A binder for this site has to cover a spread of nonpolar side chains while accommodating the polar and charged groups among them. Shielding the nonpolar surface from water is favorable, but burying a polar group without a partner carries a cost. The target is dihydrolipoyl dehydrogenase from Wenzhouxiangella sp., possibly a single domain of it, and the binder is a nanobody. All structures and binding outcomes here come from computation, not measurement.

Target sequence: MAERIAGQHGHVNFDTIPFVIYTSPEVAWVGRTEQQLKEQGVKYKAGSFPFLANGRARALGDTTGMVKFIADAETDEILGVHMVGPMVSELISEAVVAMEFKASSEDIARICHAHPSLSESTKEAALAVDKRTLNF

Starting nanobody: EVQLQESGGGLVQAGGSLRLSCAASGSSISDYTPGWYRQAPGKQREVVAVIETNGDTYYVDSVKGRFTISRDNAKNTVYLQMNSLKPEDTAVYYCNVLRFSDGFYYEWGKGTLVTVSS

This is the structural model for those sequences.
């Protein structure tokens, strides 16, 4: 009720506010970290994909960094997305929109992404969530 | 907070091998995603290899099958085994670490020179 009073003209979801650092490479993220989830006792799964394996990043000659998805272990809801690399300040909005609608990592993984594109790293990182080995 | 020191560079003949080491101090490397990068004279720095926390490895095409990235969490060290070296592998090699924790952490080593003579 208090949140609805404050949000009648602008509802803000604090878990979906993106952050960007305009360094080289750029840094962007939304949602929670693995450390936060561990401290909160939330079971999660994670997947990542490096820009080194992305065709567009290779063509641009800028393959630093990766995309990482963190999802709820039981529901697959996206809990956080973390990015380092080329143009990630532009790529993070896909994750923000997905989380605002409470998408699963599988929802992102099954959606067509343009080829070749940097956003294919986002799709591949989402695909990797279910491929993550639990034994390090 | 974490400090990185590369070693193992030097002069080697084409076809030879070198093993680079990146020793970390100040924090455990097990919490990071390490990578090796290189910068050849007159070129931009490029990623060479990355090892993910789950153990998956990725390489730039020009080194696939010749280079192997690995880590030893007990020694707090990341390695790059470089076999079948070519003159085009001549560069300063840097290690780098990346962590997502209470925020973003990103740190570079100081570099080690590898020269491959023909």
């Amino acid at each position: 009720m208090a949140e609805r009073i404050a949000g009648q003209h602008g509802h803000v979801n604090f878990d979906t506010i993106p952050f960007v650092i305009y360094t080289s490479p750029e840094v962007a993220w939304v949602g929670r970290t693995e450390q936060q989830l561990k401290e909160q006792g939330v079971k999660y799964k994670a997947g990542s994909f490096p820009f080194l394996a992305n065709g567009r990043a290779r063509a641009l000659g800028d393959t630093t960094g990766m995309v990482k998805f963190i999802a709820d272990a039981e529901t697959d809801e996206i809990l956080g997305v973390h990015m380092v690399g080329p143009m990630v300040s532009e790529l993070i909005s896909e994750a923000v929109v997905a989380m605002e609608f409470k998408a699963s990592s599988e929802d992102i993984a099954r959606i067509c992404h343009a080829h070749p594109s940097l956003s294919e790293s986002t799709k591949e990182a989402a695909l990797a969530v279910d491929k993550r080995t639990l034994n390090f | 907070e974490v400090q990185l020191q590369e070693s193992g560079g030097g002069l080697v003949q084409a076809g030879g091998s070198l093993r680079l080491s990146c020793a970390a101090s100040g924090s455990s490397i097990s919490d990071y995603t390490p990578g090796w990068y290189r910068q050849a004279p007159g070129k931009q720095r490029e990623v060479v290899a990355v090892i993910e926390t789950n153990g998956d490895t990725y390489y730039v095409d020009s080194v696939k099958g010749r280079f192997t990235i690995s880590r030893d969490n007990a020694k707090n060290t990341v390695y790059l085994q470089m076999n079948s070296l070519k003159p085009e592998d001549t560069a300063v090699y840097y290690c780098n670490v990346l962590r997502f924790s209470d925020g973003f952490y990103y740190e570079w080593g100081k570099g080690t020179l590898v020269t491959v003579s023909s």

Numbering runs sequentially along each chain and follows no antibody scheme. In the starting model, the binder's CDR3 loop lies against target strands bearing Val27, Met66 and Val84, while CDR2 meets the target between Ser48 and Ala53. Each round makes an edit to the incumbent, the best design so far, and is judged against it.

## Round 1: Ser101

The edit is threonine in place of Ser101, a CDR3 residue joined to target Thr33 by a backbone hydrogen bond. Predicted binding is essentially unchanged, and serine stays. Threonine only grazes target Thr33 and Gln35, so its extra methyl group seems to find little to do.

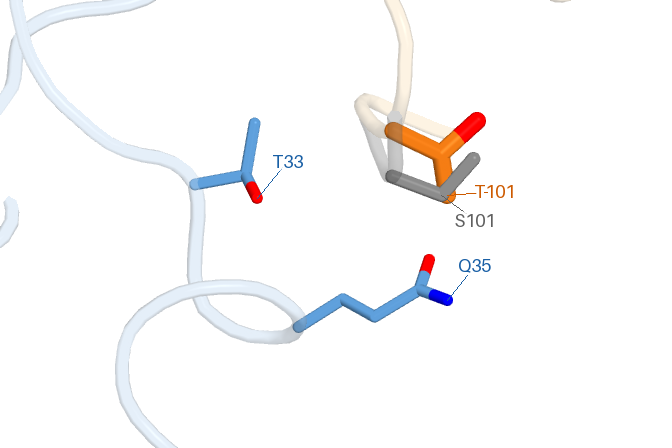
Threonine (orange) in place of Ser101 (gray), with target Thr33 and Gln35 in blue. Each close-up shows one of several predicted models, with close polar atoms joined by dashes; some don't hold up in repeat predictions, and the text doesn't count them.

## Round 2: Phe100

This round tries tyrosine in place of Phe100, whose ring extends from CDR3 to rest against target Met66, Lys68, His82, Met83 and Val84. The result is a predicted loss. The variant cannot be placed reliably, so its contacts are unknown. One possibility is that the added hydroxyl suits this largely nonpolar patch poorly.

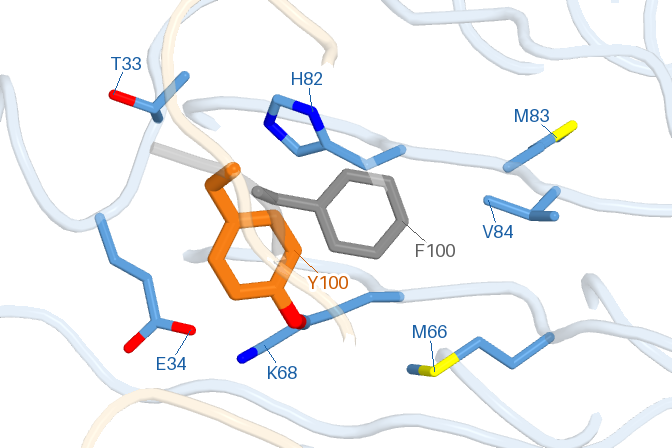
Tyrosine in place of Phe100, with target residues including Met66, Lys68, His82, Met83 and Val84.

## Round 3: Phe100

Serine in place of Phe100 puts a small polar side chain at the same target patch. This variant is a poorer predicted binder, and its pose is uncertain. Serine probably lacks the reach and the nonpolar surface to cover what the ring covers.

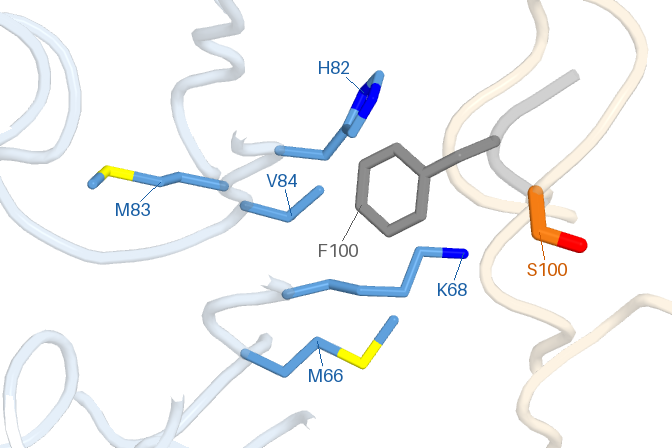
Serine in place of Phe100, overlaid on the incumbent's pose, with target Met66, Lys68, His82, Met83 and Val84.

## Round 4: Tyr58

In CDR2, the edit is serine in place of Tyr58, which leans on target Pro50 and Ala53. It is expected to reduce affinity, and the starting design remains the incumbent. No dependable pose emerges. Serine offers a hydroxyl without a ring, which suggests that the ring's surface or reach matters.

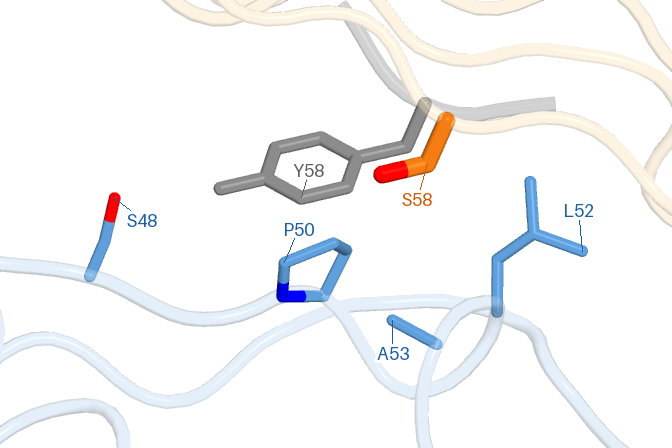
Serine in place of Tyr58, with target Ser48, Pro50, Leu52 and Ala53.

## Round 5: Thr53

Next comes aspartate in place of Thr53, a CDR2 residue with no consistent contact with the target. The predicted gain is large, and this design becomes the incumbent.

Asp53 forms a salt bridge with target Lys68, and the binder's neighboring Glu52 now settles against target Ser48 and Pro50. The likely benefit is that an idle position now supplies a negative partner for a positive charge already at the interface.

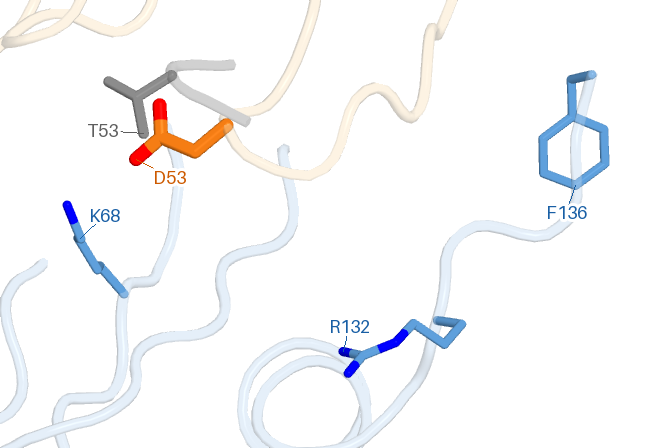
Aspartate in place of Thr53, with target Lys68, Arg132 and Phe136.

## Round 6: Glu52

The edit is methionine in place of Glu52, which hydrogen-bonds from CDR2 to target Ser48 and lies against both Ser48 and Pro50. The variant is a better predicted binder, so Met52 is carried forward with Asp53.

Methionine gives up the hydrogen bond but touches target Ser48, Phe49, Pro50 and Met66. Binder Val50 also gains contact with target Pro50 and Leu52. A flexible, uncharged chain probably matches this mostly nonpolar surface better than a carboxylate, which is costly to strip of water.

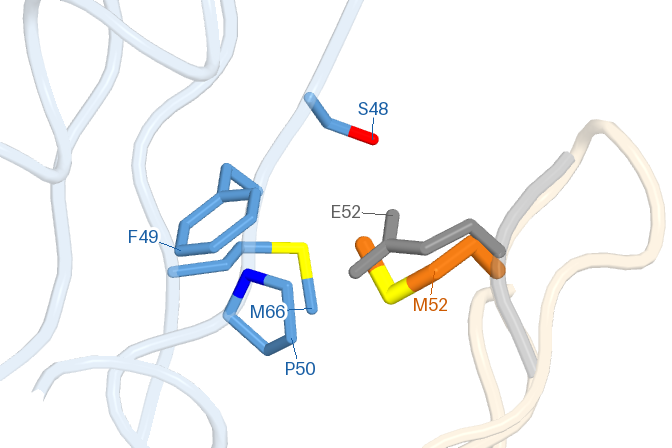
Methionine in place of Glu52, with target Ser48, Phe49, Pro50 and Met66.

## Round 7: Tyr58

This round puts leucine in place of Tyr58, which in the incumbent covers target Phe49, Pro50, Leu52 and Ala53. A large predicted loss follows. Without a trustworthy pose the explanation is tentative, but hydrophobicity alone appears insufficient: a branched chain cannot offer the flat face of a ring.

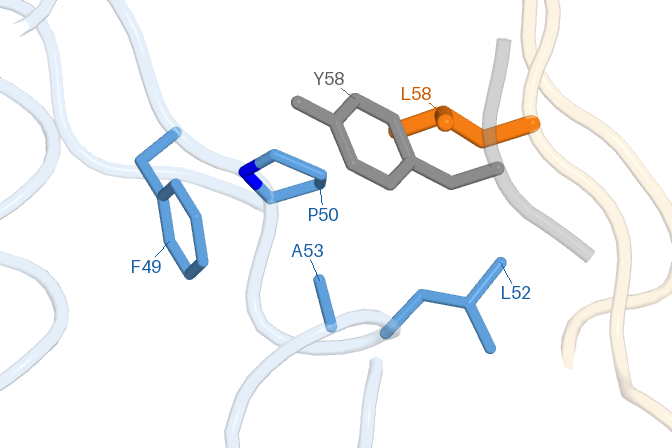
Leucine in place of Tyr58, with target Phe49, Pro50, Leu52 and Ala53.

## Round 8: Tyr58

Proline in place of Tyr58 changes the residue facing that same target stretch, Phe49 to Ala53. The edit is expected to reduce affinity sharply.

Proline reaches only target Pro50. Binder Val60 picks up target Leu52, but binder Val50 loses Pro50 and Leu52, and binder Phe100 loses Met66. Removing the ring probably accounts for much of the damage, and proline's constrained backbone may add to it.

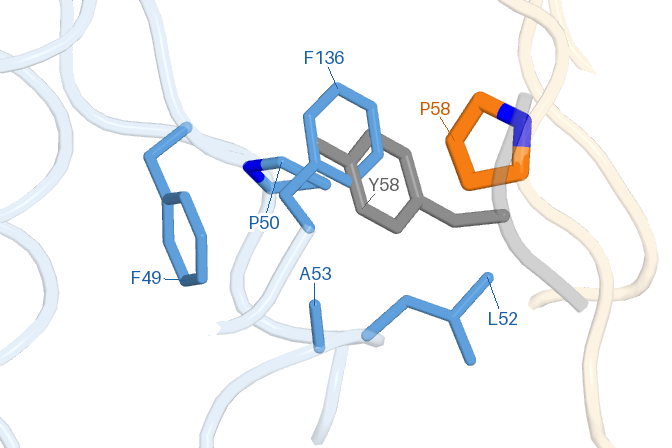
Proline in place of Tyr58, with target Phe49, Pro50, Leu52, Ala53 and Phe136.

## Round 9: Thr33

In the binder's CDR1, the edit is leucine in place of Thr33, which touches target Met66. Predicted affinity holds about level, and threonine is kept.

Leucine also touches Met66. Binder Asp53 adds hydrogen bonding to target Ser48 and packing against Lys68, while binder Val50 loses target Leu52. The larger side chain finds no new partner itself, which may be why little changes.

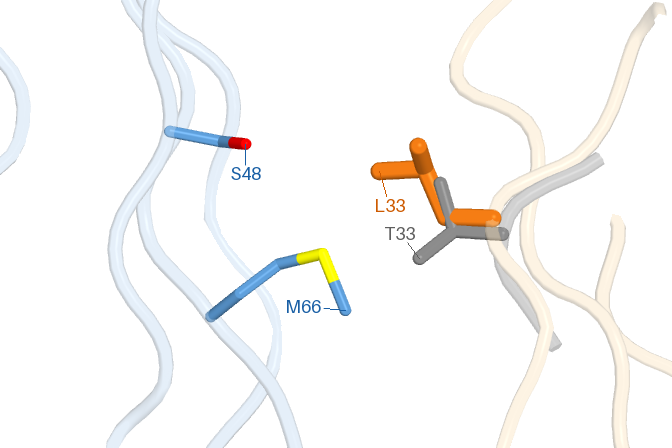
Leucine in place of the binder's Thr33, with target Ser48 and Met66.

## Round 10: Phe104

Here the edit is proline in place of Phe104, a CDR3 residue resting on target Val27 and Val84. There is no clear predicted gain or loss, so the incumbent stands.

Proline meets target Val27, Trp29 and His82. Binder Ser101 gains a hydrogen bond to target Glu34, backbone to backbone, and binder Tyr106 hydrogen-bonds to target Thr23 and the backbone of Ser24. Meanwhile, binder Val50 loses target Pro50 and Leu52, and binder Tyr58 loses Phe49. These shifts may roughly cancel.

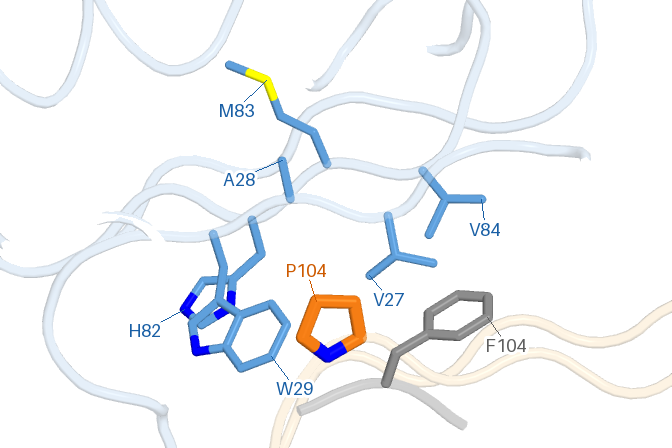
Proline in place of Phe104, with target residues including Val27, Trp29, His82 and Val84.

## Round 11: Phe100

With glycine in place of Phe100, the edit removes the side chain that contacts target Met66, Lys68, His82, Met83 and Val84. The design is a poorer predicted binder. Glycine scarcely brushes Met66 and His82, so lost packing is the likely cause, perhaps together with a floppier loop.

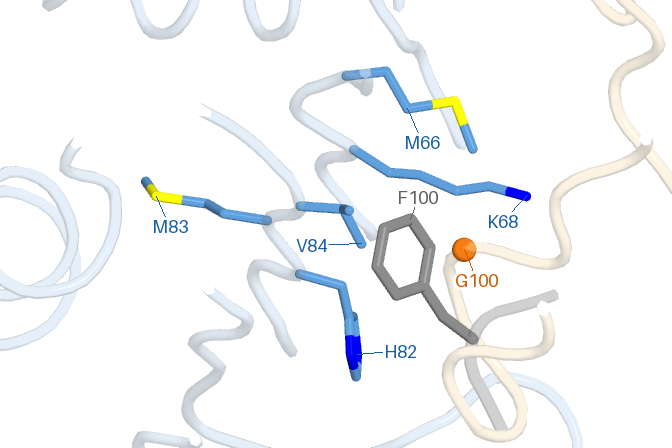
Glycine in place of Phe100, with target Met66, Lys68, His82, Met83 and Val84.

## Round 12: Met52

This round tries tryptophan in place of Met52, which lies across target Ser48, Phe49, Pro50 and Met66. The predicted loss is large. The variant has no reliable pose to inspect, but a bulky, rigid indole may not fit where methionine can bend to follow the surface.

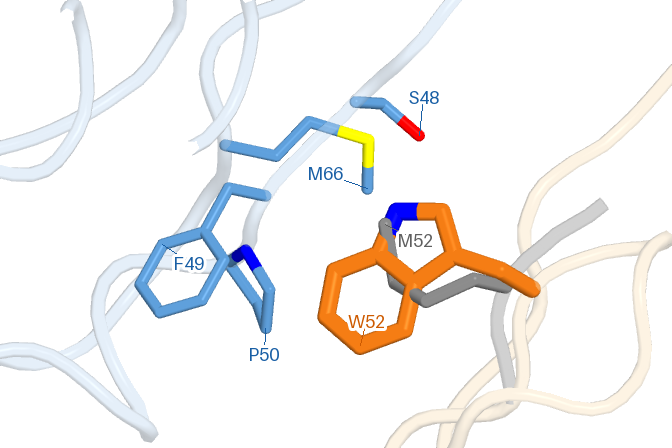
Tryptophan in place of Met52, overlaid on the incumbent's pose, with target Ser48, Phe49, Pro50 and Met66.

## Round 13: Phe100

Tyrosine in place of Phe100 returns, now alongside Met52 and Asp53. The phenylalanine still contacts target Met66, Lys68, His82, Met83 and Val84. The variant is a much poorer predicted binder.

Tyrosine retains only Met66 and Lys68. Binder Phe104 gains target His82, and binder Tyr106 gains target Thr64, evidently without compensating. The hydroxyl may displace the ring from the target strand carrying His82 to Val84.

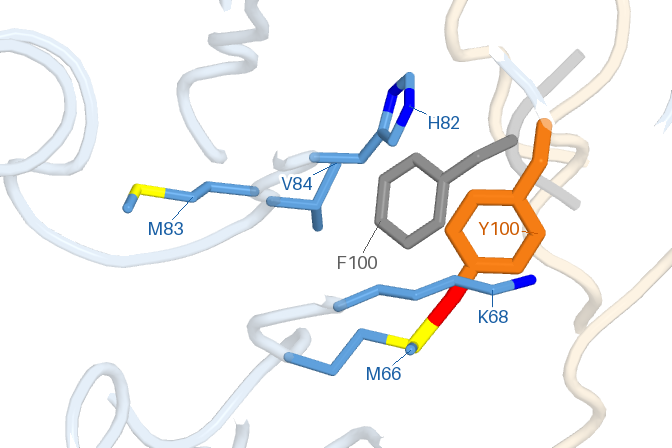
Tyrosine in place of Phe100, with target Met66, Lys68, His82, Met83 and Val84.

## Round 14: Phe100

Methionine in place of Phe100 presents an unbranched side chain to the same target patch. It is expected to enhance affinity, and Met100 joins Met52 and Asp53 in the incumbent.

Methionine keeps target Met66, Lys68 and His82 but gives up Met83 and Val84. Next door, binder Ser101 now rests against target Glu34, and their backbones form a hydrogen bond. A flexible nonpolar chain may preserve enough packing while letting the loop settle more comfortably. The breadth of one residue's contacts is thus an incomplete guide to its value.

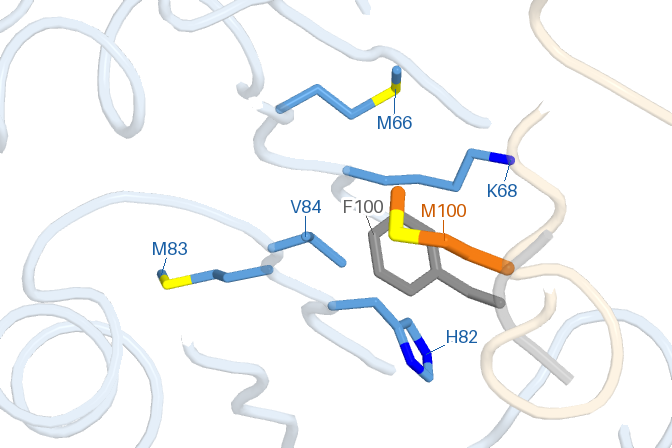
Methionine in place of Phe100, with target Met66, Lys68, His82, Met83 and Val84.

## Round 15: Met52

The edit is aspartate in place of Met52, the CDR2 partner of target Ser48, Phe49, Pro50 and Met66. It brings a predicted loss.

Aspartate makes only glancing contact with Ser48 and Met66, although binder Asp53 gains packing and a backbone hydrogen bond with Ser48. A short, charged side chain probably leaves the nonpolar surface poorly covered. The residue that suits binder position 53 does not suit its neighbor.

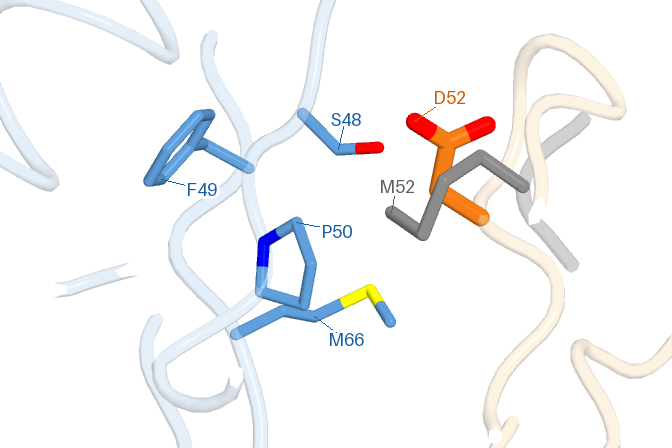
Aspartate in place of Met52, with target Ser48, Phe49, Pro50 and Met66.

## Round 16: Tyr58

This round puts tryptophan in place of Tyr58, which now contacts target Phe49, Pro50 and Ala53. The edit is expected to reduce affinity.

Tryptophan keeps those partners and adds target Leu52 and Phe136, while binder Met100 gains target Met83. The contacts do not explain the loss. The larger ring might carry a cost in strain or fit.

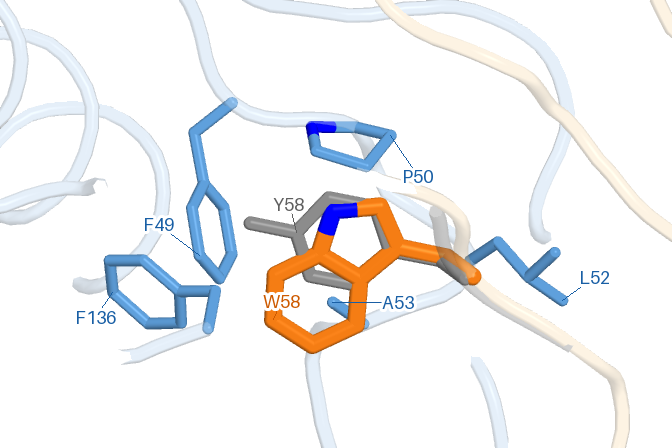
Tryptophan in place of Tyr58, with target Phe49, Pro50, Leu52, Ala53 and Phe136.

## Round 17: Tyr58

The edit is methionine in place of Tyr58, again opposite target Phe49, Pro50 and Ala53. This is a far poorer predicted binder, and tyrosine stays. Methionine touches only Pro50, suggesting that a slender chain cannot span the surface that the ring covers.

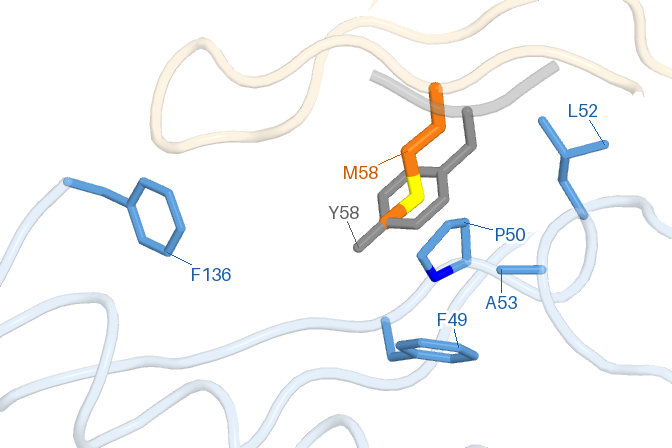
Methionine in place of Tyr58, with target Phe49, Pro50, Leu52, Ala53 and Phe136.

## The resulting design

The best design overall comes from round 14, with methionine in place of Glu52, aspartate in place of Thr53 and methionine in place of Phe100. It shows a large predicted gain over the start, and its interface is modelled with confidence.

Final nanobody: EVQLQESGGGLVQAGGSLRLSCAASGSSISDYTPGWYRQAPGKQREVVAVIMDNGDTYYVDSVKGRFTISRDNAKNTVYLQMNSLKPEDTAVYYCNVLRMSDGFYYEWGKGTLVTVSS

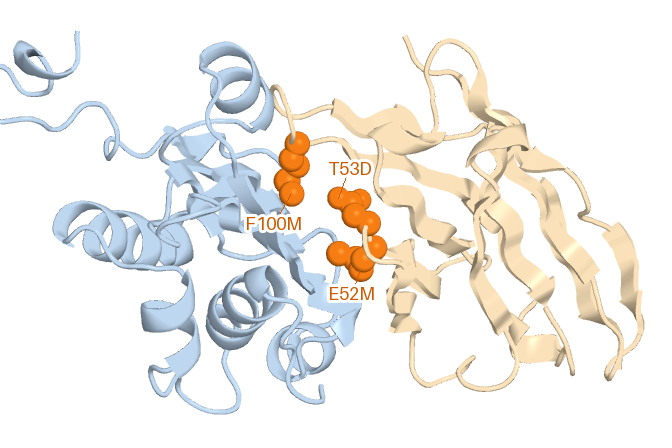
The whole final complex, with the target in pale blue, the binder in pale orange and the side chains that differ from the start as orange spheres.

## What this target wants

In CDR2, the predictions favor a flexible nonpolar side chain at position 52, against target Phe49, Pro50 and Met66, beside an aspartate at 53 that pairs with target Lys68. At binder position 58 they favor tyrosine, lying over target Pro50 and Ala53, above every replacement tried.

In CDR3, they favor a substantial nonpolar side chain at 100, with methionine ahead of phenylalanine, against target Met66, Lys68 and His82. Binder Ser101 adds backbone hydrogen bonds to target Glu34 and Gln35, and binder Phe104 covers target Val27, Trp29, His82 and Val84. Binder positions 33, 101 and 104 each tolerate the one alternative tried, without clear benefit.

Other modelled contacts remain untested. Binder Leu98 rests on target Met66 and Val84, and binder Val47 on target Leu52 and Thr63. Target Arg58 makes a backbone hydrogen bond with binder Tyr59 and a salt bridge with binder Asp61, but also lies near the like charge of binder Lys64.

On the binder, the predictions argue against tryptophan or an acidic residue at 52, against tyrosine or very small residues at 100, and against removing or enlarging the ring at 58. They favor matching each side chain's shape and charge to its own patch over simply adding bulk or contacts.